User: The target is an Enterobacterales protein containing a MmyB-like transcription regulator ligand binding domain, and the sequence may cover just one domain. The site is a mostly helical surface, and the binder is an antibody Fv.

Target: MVDVLDPHPAFVRRANMDIVYWNPAAQSLIVDWAALPPADRNSLKLMFISEAYQQRIHGWEEAARHTLSAFRASYAASNQAQEFEVVIEDLLARSAGFRTLWNYHDVGKIGAGNKTLIDVEGRMQTYTFTSLQIEQAPGMHLIFYLAH

Starting Fv: VH: DVQLQESGPSLVKPSQTLSLTCSVTGDSITDGIWSWIRKFPGNRLEYMGFVSFLGKAYYNPSLKSRISITRDTSKNQYYLDLNSVTTEDTATYYCANIDRGYWGQGTLVTVSA VL: DIVLTQSPATLSVTPGNSVSLSCRASQSVRNGIHWYQQKSHESPRLLIKYASELVSGIPSRFSGSGSGTDFTLSINSVETEDFGMYFCQQVNYDPVTFGGGTKLEIK

This is the structural model for those sequences.
Amino acid sequence: MVDVLDPHPAFVRRANMDIVYWNPAAQSLIVDWAALPPADRNSLKLMFISEAYQQRIHGWEEAARHTLSAFRASYAASNQAQEFEVVIEDLLARSAGFRTLWNYHDVGKIGAGNKTLIDVEGRMQTYTFTSLQIEQAPGMHLIFYLAH
Amino acid sequence: DVQLQESGPSLVKPSQTLSLTCSVTGDSITDGIWSWIRKFPGNRLEYMGFVSFLGKAYYNPSLKSRISITRDTSKNQYYLDLNSVTTEDTATYYCANIDRGYWGQGTLVTVSA
Amino acid sequence: DIVLTQSPATLSVTPGNSVSLSCRASQSVRNGIHWYQQKSHESPRLLIKYASELVSGIPSRFSGSGSGTDFTLSINSVETEDFGMYFCQQVNYDPVTFGGGTKLEIK
């Protein structure tokens, strides 16, 4: 499904932000998820554990707060809390930055998101990302990036 | 108002276990991250570890073999056990939820024969 | 471990004057510095989050700046209640570490 969206970066994730599938454009833009341990293929974990990814995000703290706010909203709405708590426990163990922002309990801005990424030459590109529900796979979301 | 209060012995002999209690009022320890921090003579602060809202504890690697942090949600208390203490463990011990700005008053624990 | 070096160790000031306190990290902590005040026989008091975010209820004469490795706490027009110890803390990397402190005292 996401392969037909190439060259637009796209991936599918669960409500707890575990990455299920990604296209080549998302792999090139975001991270080579195949090179990560399967347990680390998660958008929230990428935000707080990957130093390389963090350095590529202009305004990382703002982006991290927004990602965390979306995760909290899904966690509060979910009847499958354990899937979220596995992610939370791993991050509590591995990331001081996650512990600080979680404990701060920032309500952040939620909604249509923008993310500015920095390439290896220092060039900035801003993307609008959108989350679409997949009717034929409940609990799954298609994430889709459009360049500005 | 949120208040944190440390309690426990002020004198501990070397090789014994230092045990402290943090009593929390005005907030629930089932929410947030609840830490122990100590201040040595000379004002050096050390983050010792925490227990989370999910009940799991996490420790500074420098203390990992000697430290235990636990909680009792029915009493709204959490605890520090530091094993095999030496005179170098003499410090003022604080319980804290540091990112929310909550700190106890601190309790001086002296390790001496 | 990330070492936070605070300078000066002691700063003597006449009330009404402005001061700046330095915190230098041994490696980049991005904006992940918190600032605390601790007066004699009192608990630490959180002043500034994330280098520059003033905590609710803290007087506006306090401000913070900096990013990466170099951070500054500024107190505009020091008042007698401001004397005491000031600590920085980095919050982004394990283990969480604190600076050695700056004592602000009356000249």

How should I read the results?

Expert: Structures and outcomes alike are computed predictions, with no measured affinity behind them. Binder residues are marked HC or LC for heavy or light chain, and unmarked residues are the target's. Numbering is sequential along each chain. Each mutant is compared with the baseline, the best design so far.

User: What does LC G32F do?

Expert: LC Gly32, in CDR-L1, has no steady contact with the target. The mutant ties in silico, so the baseline stays. The new ring lies against Trp60, Glu61, Gly97, Thr100 and Leu101, but HC Ile33 loses Asn103 and HC Asp99 loses Thr100. The gains and losses may cancel.

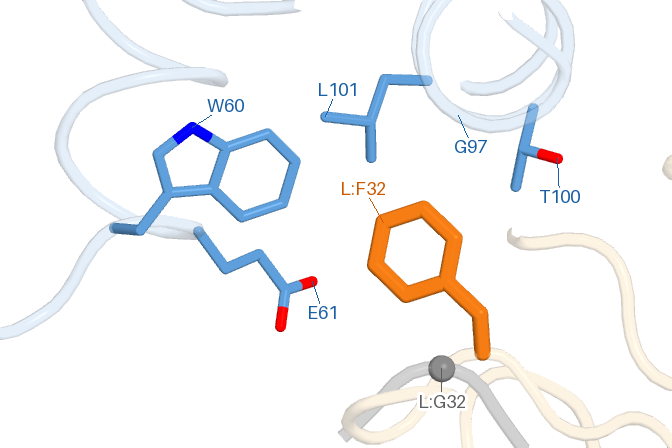
LC G32F is shown with target Trp60, Glu61, Gly97, Thr100 and Leu101, with the old side chain gray, the new one orange and target residues blue. In every panel, a dashed line is a polar contact in that particular model; the description keeps to bonds found in a majority of the models.

User: And HC S52W?

Expert: HC Ser52, in CDR-H2, only grazes Leu92. This mutant underperforms badly in silico and is dropped. Tryptophan reaches Ile88, Glu89 and Leu92, while HC Phe53 loses Ile88 and HC Tyr58 loses Leu92. Its bulk probably displaces its neighbors.

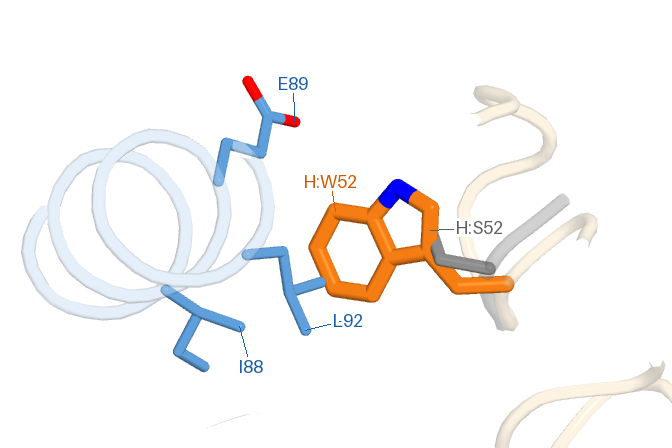
HC S52W is shown with target Ile88, Glu89 and Leu92.

User: What about HC I33N together with LC G32F?

Expert: HC Ile33, in CDR-H1, rests against Arg99 and Asn103, and its backbone hydrogen-bonds to Asn103. LC Gly32 has no lasting contact. The pair outperforms the baseline in silico, and both edits carry forward. LC Phe32 covers Trp60, Gly97, Thr100 and Leu101, HC Asn33 just brushes Leu92 and Arg99, and some HC hydrogen bonds to Asn103 disappear. Since the phenylalanine alone ties, the asparagine may help the interface accommodate it, though HC I33N is untested alone.

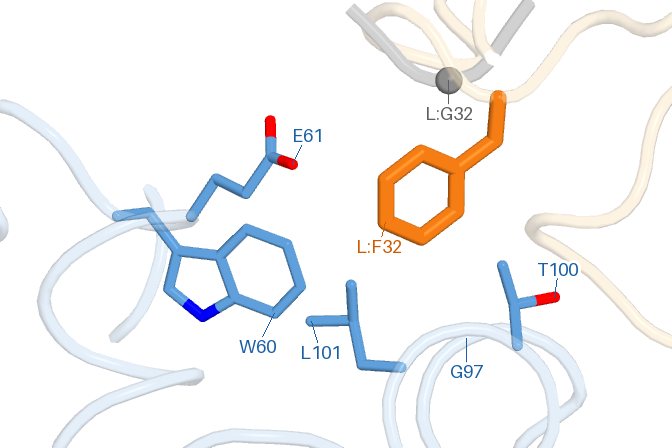
LC G32F is shown with target Trp60, Glu61, Gly97, Thr100 and Leu101.

User: How does HC Y58A fare?

Expert: HC Tyr58, in CDR-H2, hydrogen-bonds to the Glu89 backbone and touches Leu92 and Ala93. In silico the result is about even, and tyrosine stays. Alanine keeps only the Ala93 contact, suggesting that the ring and its hydrogen bond add little overall.

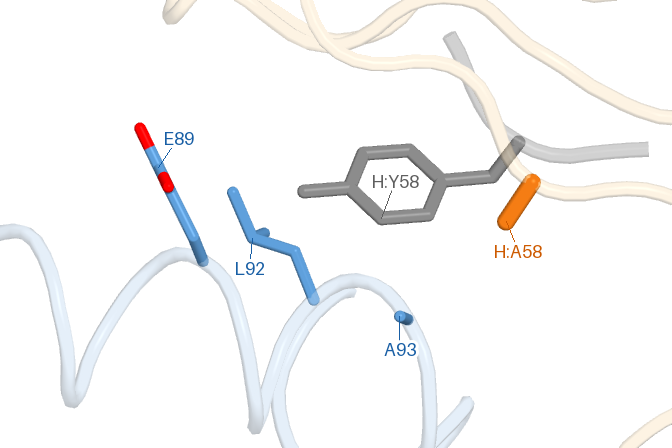
HC Y58A is shown with target Glu89, Leu92 and Ala93.

User: What happens with HC F50Y?

Expert: HC Phe50, in CDR-H2, sits against Arg99. The mutant underperforms in silico and is set aside. Tyrosine keeps that contact and adds hydrogen bonds to Arg99 and the Leu92 backbone, but HC Phe53 loses Leu92 and HC Arg100 loses its bond to Asn103. The new bonds may not repay the cost of burying a hydroxyl and disturbing other contacts.

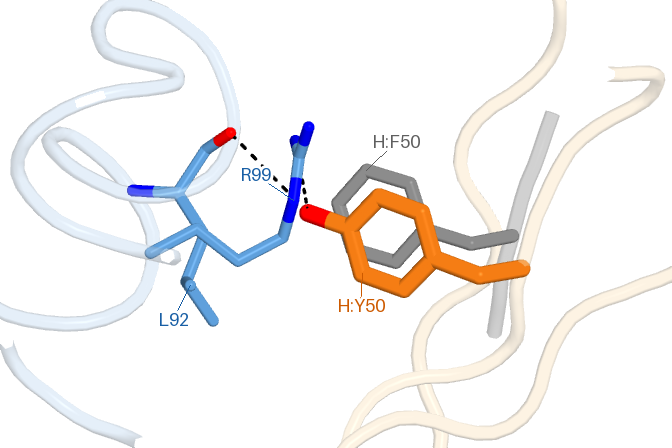
HC F50Y is shown with target Leu92 and Arg99.

User: And LC R30Y?

Expert: LC Arg30, in CDR-L1, hydrogen-bonds to Gln54 and leans on Trp60. Tyrosine outperforms it in silico and joins the baseline. The ring meets Trp60 and Glu61, while the Gln54 bond and the bond from LC Asn31 to Glu61 are lost. An aromatic partner plausibly suits Trp60 better than a flexible, charged one.

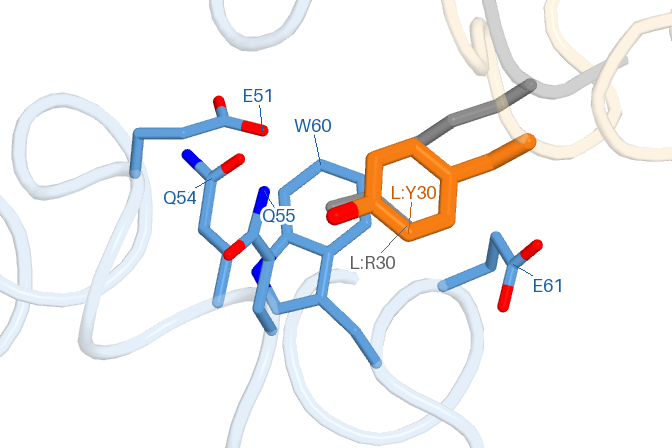
LC R30Y is shown with target Glu51, Gln54, Gln55, Trp60 and Glu61.

User: What does HC Y58Q give?

Expert: HC Tyr58 still bonds to the Glu89 backbone and contacts Leu92 and Ala93. The mutant roughly matches the baseline in silico and is not kept. Glutamine touches only Ala93, as alanine does, and HC Leu54 trades Glu85 for Leu92. The position appears tolerant.

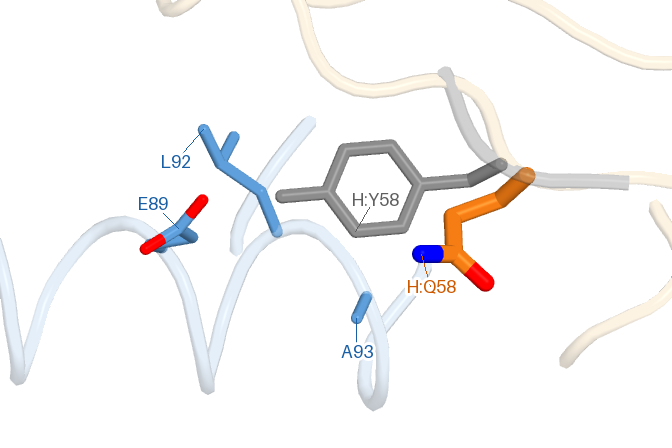
HC Y58Q is shown with target Glu89, Leu92 and Ala93.

User: How about LC Y50Q?

Expert: LC Tyr50, in CDR-L2, hydrogen-bonds to the Thr100 backbone and presses against Thr100, Leu101 and Tyr104. In silico this mutant outperforms the baseline and replaces it. Glutamine retains only Tyr104, but LC Val91 gains a backbone-to-backbone hydrogen bond with Gly97. Removing a bulky ring from the patch that LC Phe32 also occupies may let CDR-L3 settle closer.

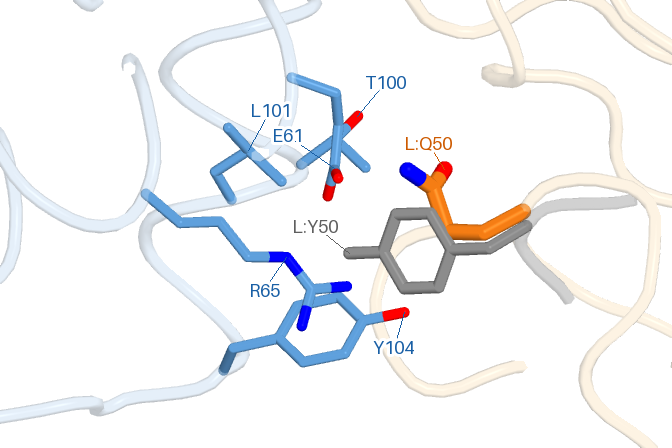
LC Y50Q is shown with target Glu61, Arg65, Thr100, Leu101 and Tyr104.

User: What comes of LC D94E?

Expert: LC Asp94, in CDR-L3, touches Ala96 and forms a salt bridge with Arg99. Performance in silico is essentially unchanged, so aspartate remains. Glutamate preserves both contacts and also reaches Ser95. Elsewhere, HC Phe50 takes over Leu92 from HC Phe53, and LC Asn92 gains a backbone bond with Ala96. The negative charge seems to matter more than side-chain length.

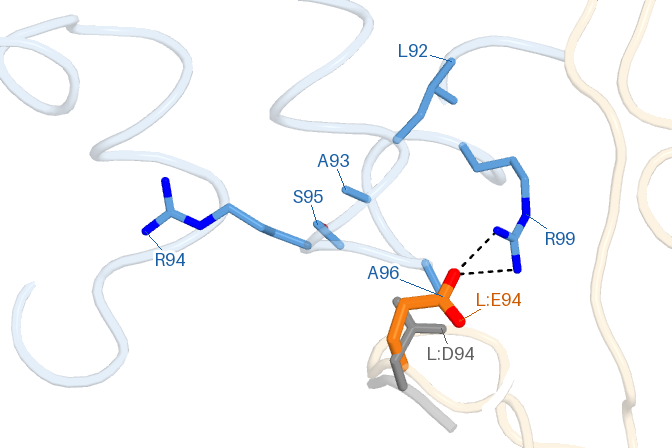
LC D94E is shown with target residues including Ser95, Ala96 and Arg99.

User: And LC Y30S with LC D94K?

Expert: LC Tyr30 lies on Trp60, while LC Asp94 contacts Ala96 and pairs with Arg99. The mutant underperforms by a wide margin in silico, and neither edit is kept. Serine hardly reaches Trp60. Lysine bonds to the Ala93 backbone, and the salt bridge is gone. Lost aromatic packing and a positive charge near Arg99 could both hurt, but their shares cannot be separated.

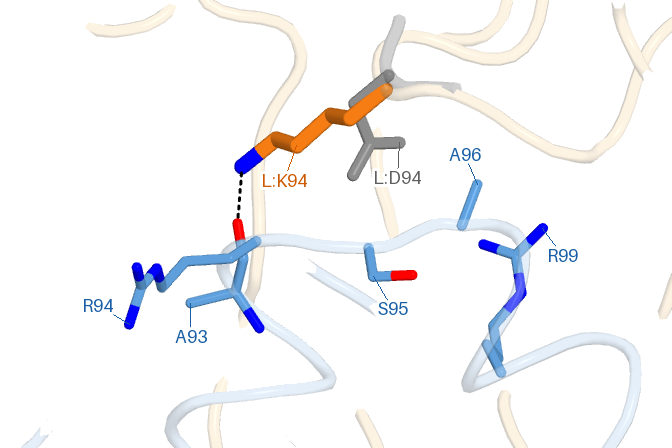
LC D94K is shown with target Ala93, Arg94, Ser95, Ala96 and Arg99.

User: What about LC F32Y with LC V91M?

Expert: LC Phe32 contacts Trp60, Glu61, Gly97, Thr100 and Leu101. LC Val91, in CDR-L3, rests on Thr100, and its backbone bonds to Gly97 and Thr100. In silico the pair underperforms severely, leaving the baseline in place. Tyrosine keeps only Trp60 and Thr100, and methionine skims the surface without those bonds. LC Tyr30 also loses Trp60, and LC Glu53 loses its salt bridge with Arg65. Either larger side chain, or both, may overfill a snug region.

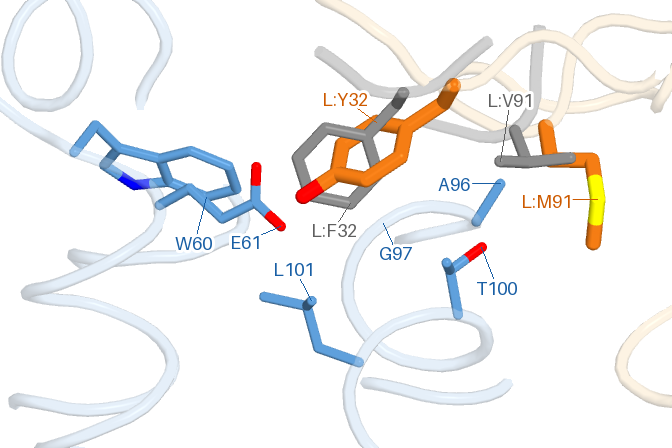
LC F32Y and LC V91M are shown with target Trp60, Glu61, Ala96, Gly97, Thr100 and Leu101.

User: How does HC D31N do?

Expert: HC Asp31, in CDR-H1, makes glancing contact with His105. The outcome in silico is a draw, and the edit is left out. Asparagine has no steady contact, and HC Arg100 loses its bond to Asn103. This edge position probably contributes little.

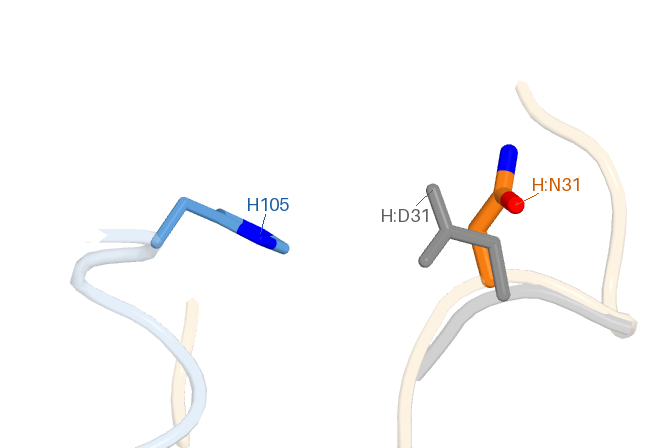
HC D31N is shown with target His105.

User: What does HC S52K do?

Expert: HC Ser52 is still just within reach of Leu92. Lysine underperforms it in silico and is discarded. It packs against Leu92, but HC Phe53 loses Trp102 and HC Leu54 loses Ile88 and Glu89. As with tryptophan, crowding is the likely cause.

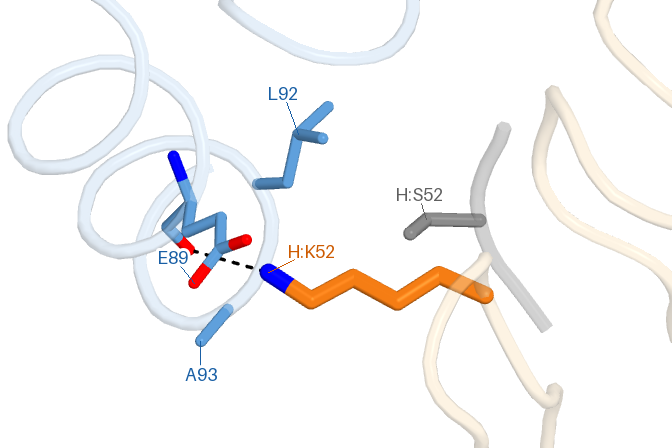
HC S52K is shown with target Glu89, Leu92 and Ala93.

User: And HC S52D?

Expert: The starting point is again HC Ser52's faint contact with Leu92. This mutant also underperforms in silico, so serine stays. Aspartate contacts Leu92 but sits near the like-charged Glu89, and HC Leu54 loses Ile88. Repulsion may contribute, but aromatic, positive and negative replacements all lose ground, which points to limited room.

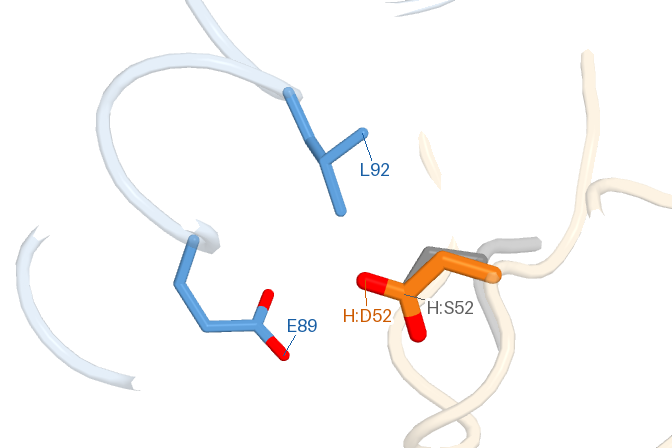
HC S52D is shown with target Glu89 and Leu92.

User: Which design is best overall?

Expert: The one carrying HC I33N, LC R30Y, LC G32F and LC Y50Q. It far outperforms the start in silico, and its interface is predicted with confidence.

Final Fv: VH: DVQLQESGPSLVKPSQTLSLTCSVTGDSITDGNWSWIRKFPGNRLEYMGFVSFLGKAYYNPSLKSRISITRDTSKNQYYLDLNSVTTEDTATYYCANIDRGYWGQGTLVTVSA VL: DIVLTQSPATLSVTPGNSVSLSCRASQSVYNFIHWYQQKSHESPRLLIKQASELVSGIPSRFSGSGSGTDFTLSINSVETEDFGMYFCQQVNYDPVTFGGGTKLEIK

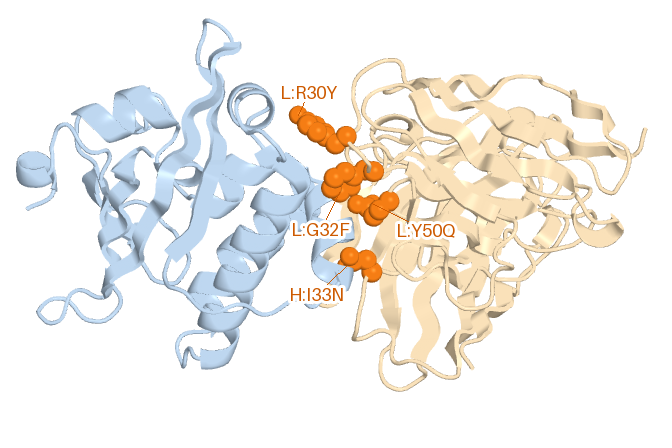
The whole final complex is shown with the target pale blue, the binder pale orange and side chains that differ from the start as orange spheres.

User: What does this target want from a binder?

Expert: The predictions favor aromatic rings around Trp60: LC Tyr30, and LC Phe32, which extends to Thr100 and Leu101 and brings a gain when paired with HC Asn33. Beside them, they favor glutamine over tyrosine at LC 50, a compact LC Val91 whose backbone bonds to Gly97 and Thr100, and either acidic residue at LC 94 facing Arg99.

On the heavy chain, the modelled interface uses HC Phe50 against Arg99, hydrophobic HC Phe53 and HC Leu54 across Ile88, Leu92 and Trp102, and hydrogen bonds from HC Asp99 and HC Arg100 to Asn103. HC 31 and HC 58 tolerate the replacements tried.

The predictions disfavor enlarging HC Ser52, adding a hydroxyl to HC Phe50, enlarging LC 32 and LC 91 together, and removing the LC 30 ring while reversing the LC 94 charge. Extra contacts at one position tend not to improve predicted binding when its neighbors lose theirs.